Scientist: What surface does this 69-residue minibinder cover on SigV, an RNA polymerase sigma subunit from Bacillales?

The target is MEQMQIEKIIDEHGEHLIRLAYFYVRNRETAKDIVQEVFITLYEKADYEERGKLRAYLTTLTANRCKDHLRSWSFRNLHFNKDWMEQIHIQRDPLILQEEKADIAIAILKLPIKYREIILYYYYEECTMKEIAQLLGISENTVKTRMTKARKLLKKELQSDYWEVLSIE

The starting binder is MSEEEEEKEPLETIERYMLEILDKEEPSEEDEDNFEMLMNLADLSPLYPEIFERLYDRFVREKFARRRR

Colleague: It covers a mostly helical surface, where the target's hydrophobic L70, W73, L78, W84, P112 and I113 lie among charged residues such as R71, K110, K114 and E157. All structures and binding effects here are computed, so experiments might show something different.

Scientist: What does the binder swap D43E do?

Colleague: D43, in helix 2, forms a salt bridge with the target's K114. Predicted affinity falls sharply, and the mutant cannot be placed reliably. Glutamate keeps the charge, so its extra length may be the difficulty.

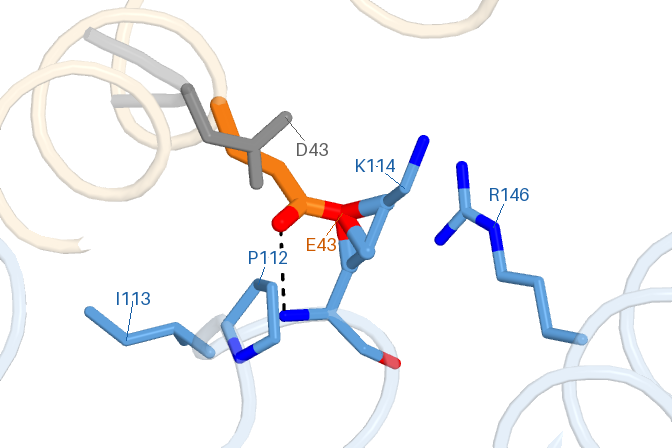
D43E near target K114 and R146, with the old side chain gray, the new one orange and target residues blue. Here and below, any dashes link polar atoms that lie close in one sampled model; only those that persist from model to model count as bonds in the text.

Scientist: And D43S?

Colleague: This replaces the same partner of target K114 with a small, neutral residue. It ranks worse, with an uncertain binding position. Serine may give up the charge pairing without supplying anything in return.

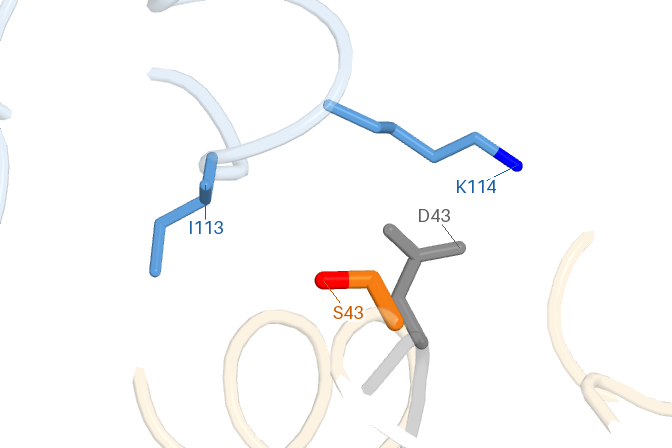
D43S beside target I113 and K114.

Scientist: What about K63Y, in helix 3?

Colleague: K63 pairs with the target's E157 but sits near the similarly charged K110. Predicted binding is greatly reduced, and no dependable structure emerges. Losing the attraction may outweigh relieving the repulsion, or the ring may fit poorly.

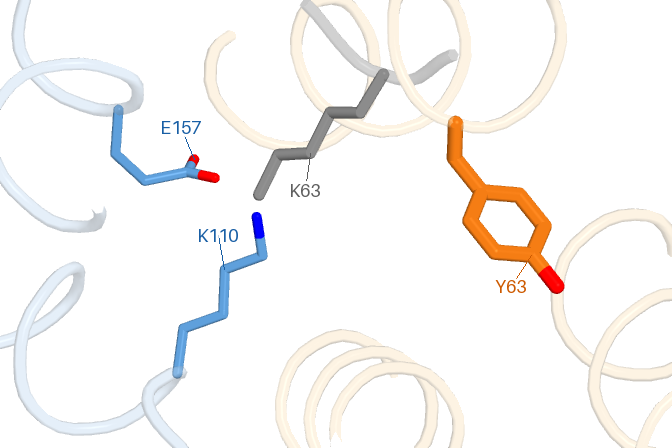
K63Y with target K110 and E157.

Scientist: How does P10L fare?

Colleague: P10, in helix 1, rests against the target's H79. Predicted affinity increases, making this mutant the current lead. L10 nestles against target S74, F75 and L78, while binder E7 gains a salt bridge to R71. Leucine probably suits this largely hydrophobic patch, and it also favors a helix more than proline does.

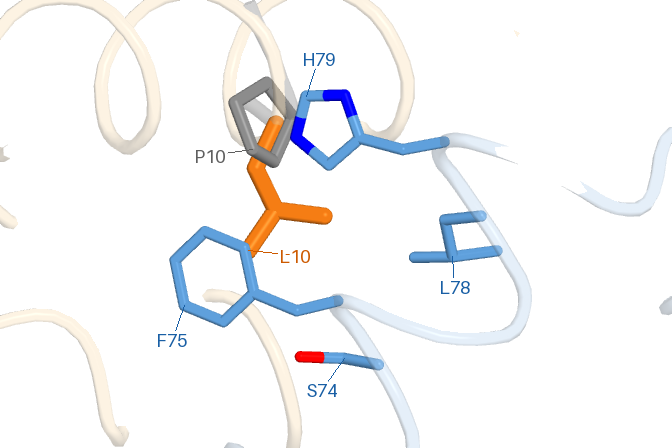
P10L among target S74, F75, L78 and H79.

Scientist: What if K63Y is added to that lead?

Colleague: K63 still lies by the target's E157 and K110. Again the swap is predicted to destabilize the complex severely, leaving its arrangement unclear. The change in helix 1 does not make tyrosine acceptable here.

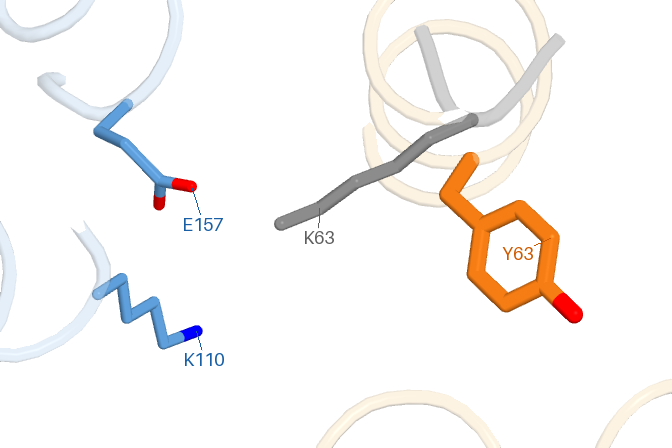
K63Y near target K110 and E157.

Scientist: And L44E?

Colleague: L44 is tucked among the target's K67, L70, R71 and I113. The mutant ranks far worse and has no reliable placement. Despite the positive residues nearby, this site probably needs a nonpolar side chain, since burying a carboxylate is costly.

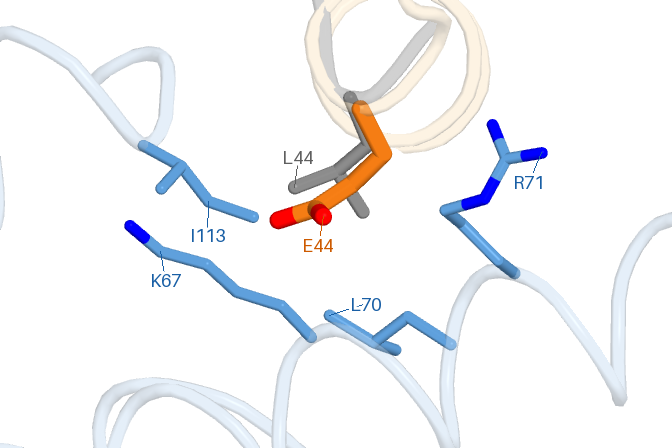
L44E overlaid on the earlier pose, with target K67, L70, R71 and I113.

Scientist: What about E7N, N40Y, Y56R and V60K together?

Colleague: On the target, E7 pairs with R71, N40 hydrogen-bonds to the I113 backbone, Y56 touches P112 and L153, and V60 also meets L153. Predicted affinity decreases steeply, with no trustworthy structure. Charges beside L153 may be unwelcome, but this mutant cannot separate the effects.

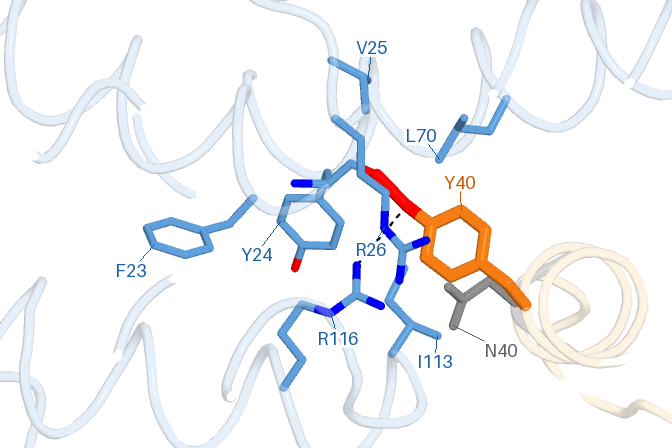
N40Y near target Y24, R26, L70 and I113.

Scientist: And E6L, Y17R, D33E and D43E?

Colleague: E6 grazes the target's F75, Y17 lies against L78 and W84, and D33 and D43 pair with K110 and K114, respectively. Predicted binding is much reduced, and the geometry is unresolved. D43E was unfavorable alone, so it may contribute.

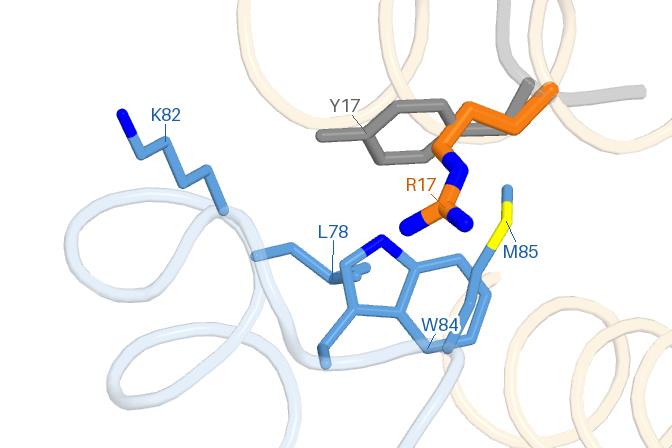
Y17R overlaid on the earlier pose, with target L78, K82, W84 and M85.

Scientist: What does N40Y do by itself?

Colleague: N40 touches the target's I113 and hydrogen-bonds to its backbone. The mutant ranks far worse. Y40 contacts target L70 and I113 without that hydrogen bond, while binder D43 loses its bridge to K114 and L44 its packing against R71. The bulky ring seems to disturb its neighbors.

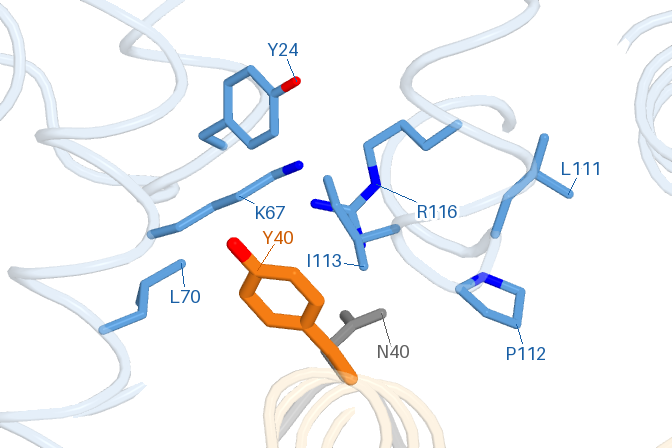
N40Y among target L70, P112, I113 and R116.

Scientist: And N40D?

Colleague: Starting from that same asparagine against target I113, predicted affinity rises, and N40D joins P10L in the current lead. D40 keeps the backbone hydrogen bond and adds salt bridges to the target's R26 and R116. Aspartate likely fits because it preserves the shape while complementing both arginines.

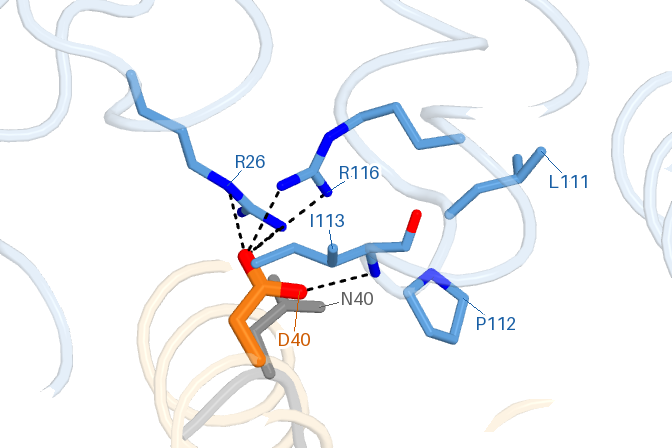
N40D with target R26, I113 and R116.

Scientist: How about E30Y, D40I, Y56I and F64K?

Colleague: E30 brushes the target's M85, D40 holds those arginines, Y56 covers P112 and L153, and F64 meets K156 and E157. The set is predicted to destabilize the complex greatly, and no clear pose results. Isoleucine cannot make D40's polar contacts, though the other swaps may matter too.

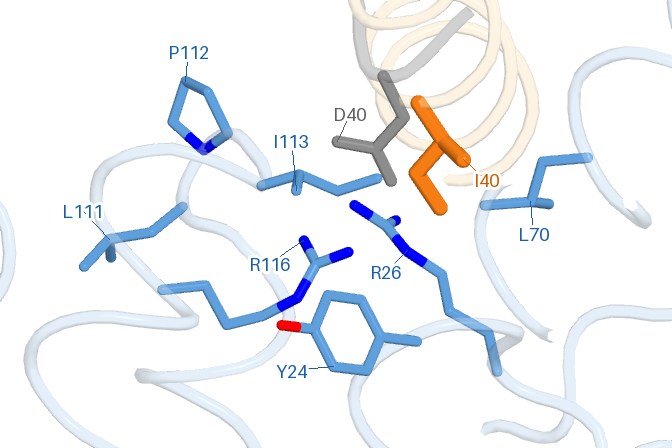
D40I overlaid on the earlier pose, with target R26, I113 and R116.

Scientist: What happens with Y17L?

Colleague: Y17 leans on the target's W84. Predicted binding is essentially unchanged, so the current lead keeps tyrosine. L17 also touches W84, and binder E9 picks up target H79. A nonpolar contact here apparently does not require a ring.

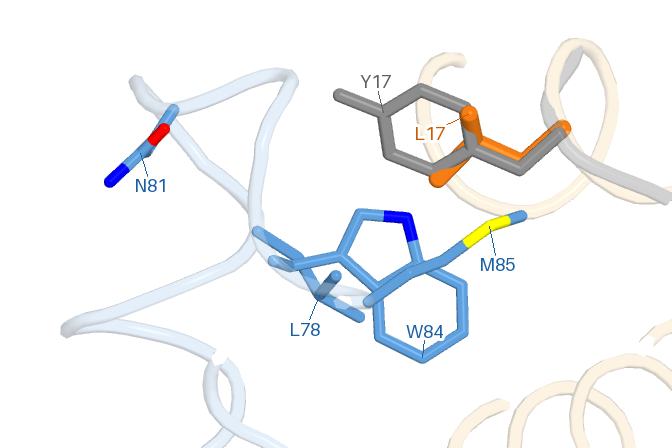
Y17L beside target L78, W84 and M85.

Scientist: And E29D?

Colleague: E29 has no lasting contact with the target. The mutant ranks about the same and is not kept. D29 likewise finds no steady partner, which probably explains the tolerance. Elsewhere, binder E9, L41 and F64 gain contacts, while V60 loses target L153.

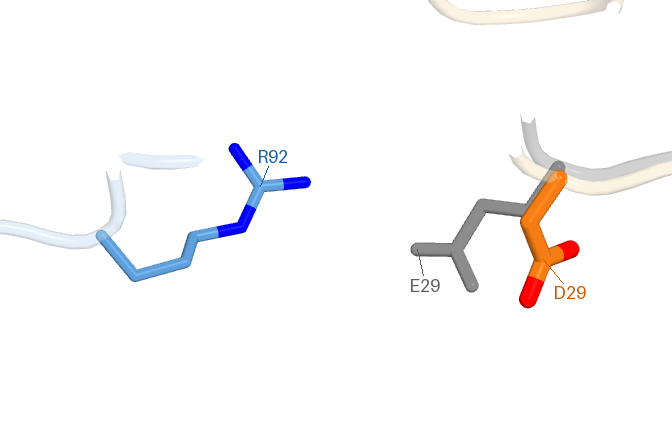
E29D with target R92.

Scientist: What about E6A, I14K, D43Y and S45T?

Colleague: E6 and the loop residue S45 only skim the target's F75 and R71, respectively, while I14 touches L78 and D43 grips K114. Predicted affinity falls a long way, and the binder's position is uncertain. Lysine beside hydrophobic L78 is a plausible cause, but no swap is isolated.

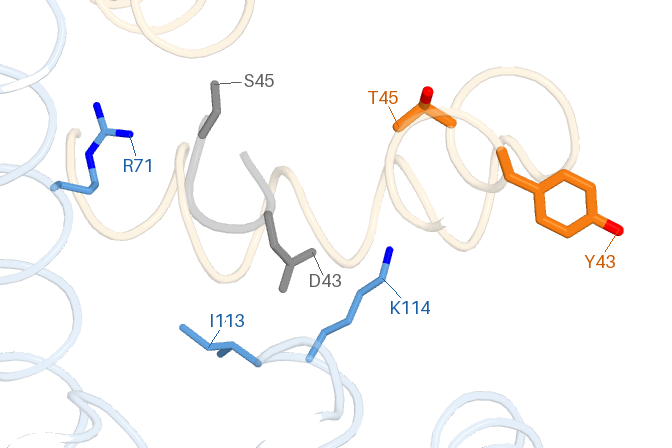
D43Y and S45T overlaid on the earlier pose, with target R71, I113 and K114.

Scientist: And Y17R, M37F, D40S and V60A?

Colleague: Y17 contacts the target's W84, M37 lies against W73 and I88, D40 bridges R26 and R116, and V60 meets L153. This mutant ranks far worse, without a dependable pose. Removing D40's charge while reshaping several hydrophobic contacts may be too disruptive.

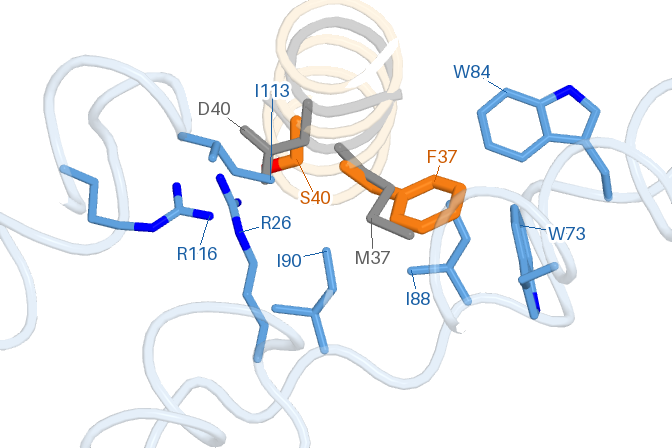
M37F and D40S overlaid on the earlier pose, with target R26, W73, I88 and R116.

Scientist: How do L10T, I14W, Y17W and E36Q fare?

Colleague: L10 covers the target's S74, F75 and L78, I14 touches L78, Y17 meets W84, and E36 rests on K110. Predicted affinity decreases. W17 reaches target N81, W84 and M85, and Q36 stays on K110, but T10 and W14 make no steady contact, and E7 loses its bridge to R71. The start of helix 1 seems to loosen.

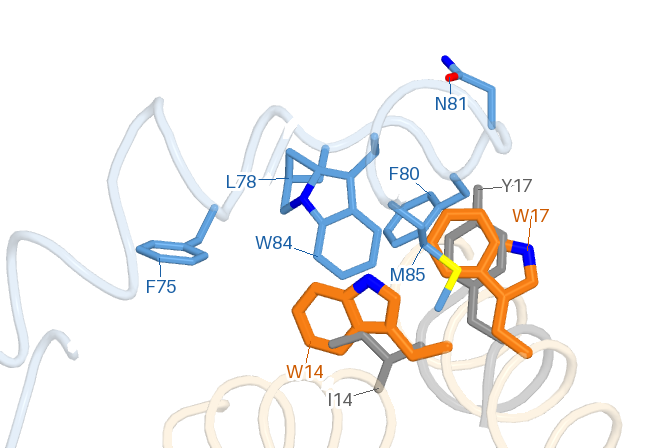
Y17W and I14W near target L78, N81, W84 and M85.

Scientist: What does D43P do?

Colleague: D43 engages both the side chain and backbone of the target's K114. Predicted binding is sharply reduced, with no settled arrangement. Proline can make neither polar contact and may distort helix 2.

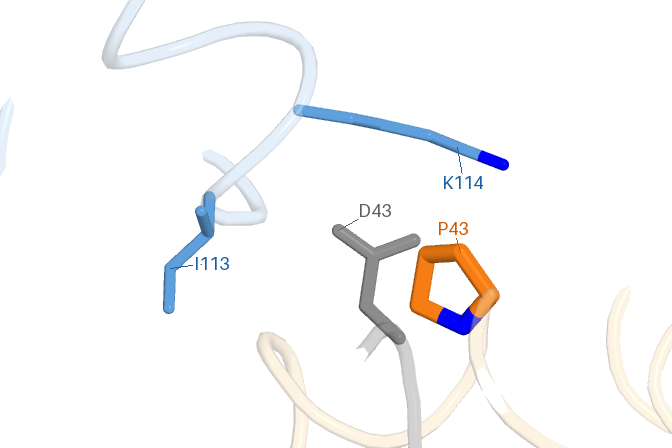
D43P overlaid on the earlier pose, with target I113 and K114.

Scientist: And E30Q, E36R, M39N and D43Y?

Colleague: E30 grazes the target's M85, E36 rests on K110, M39 touches P112, and D43 holds K114. Together the swaps are predicted to stabilize the complex, and all enter the current lead.

Q30 hydrogen-bonds to the target backbone at M85 and I88. R36 touches target I90, bonds to the K110 backbone and pairs with E157, which loses its bridges to binder K63 and R67. N39 scarcely reaches P112, while Y43 lies against target I113 and K114 and hydrogen-bonds to R146. These new contacts may outweigh the lost ones, but no single swap can take the credit. D43Y also appeared in a mutant that ranked far worse, so the accompanying swaps matter.

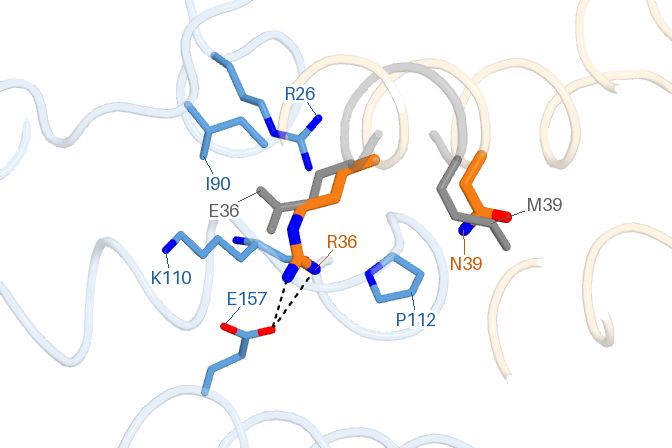
E36R and M39N with target I90, K110, P112 and E157.

Scientist: Which design ranks best overall?

Colleague: The one carrying P10L, E30Q, E36R, M39N, N40D and D43Y. It ranks far better than the start, and its interface is predicted with confidence.

Its sequence is MSEEEEEKELLETIERYMLEILDKEEPSEQDEDNFRMLNDLAYLSPLYPEIFERLYDRFVREKFARRRR

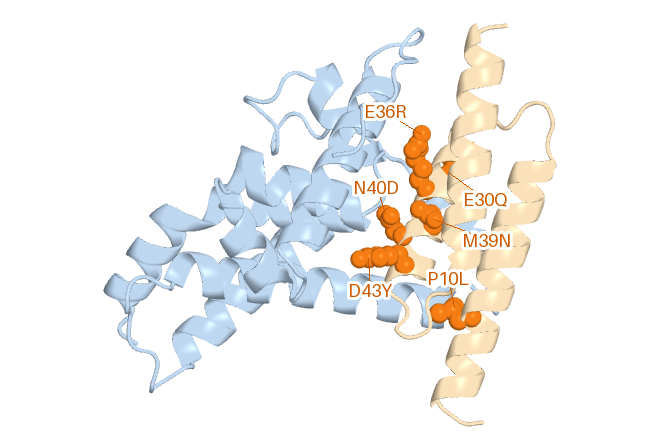
The whole final complex, with the target pale blue, the binder pale orange and side chains that differ from the start as orange spheres.

Scientist: So what does this target want from a binder?

Colleague: The predictions favor hydrophobic contacts bordered by well-matched polar ones. In helix 1, that means leucine at 10 and isoleucine at 14 around the target's L78, with tyrosine or leucine at 17 against W84. In helix 2, nonpolar M37, L38, L41 and L44 cover the target's L70, W73, W84 and I113. Helix 3 adds Y56 against target P112 and L153 and F64 against K156 and E157, though neither was changed alone.

The clearest polar preference is aspartate at 40, facing target R26, R116 and the I113 backbone. Q30, R36, N39 and Y43 are supported only as a set, in which glutamine, arginine and tyrosine supply new hydrogen bonds.

The predictions disfavor a bulky ring at 40, a negative charge at 44, tyrosine at 63, and glutamate, serine or proline at 43. Less certainly, since those swaps came in groups, they also argue against putting charges on the hydrophobic contacts of helices 1 and 3.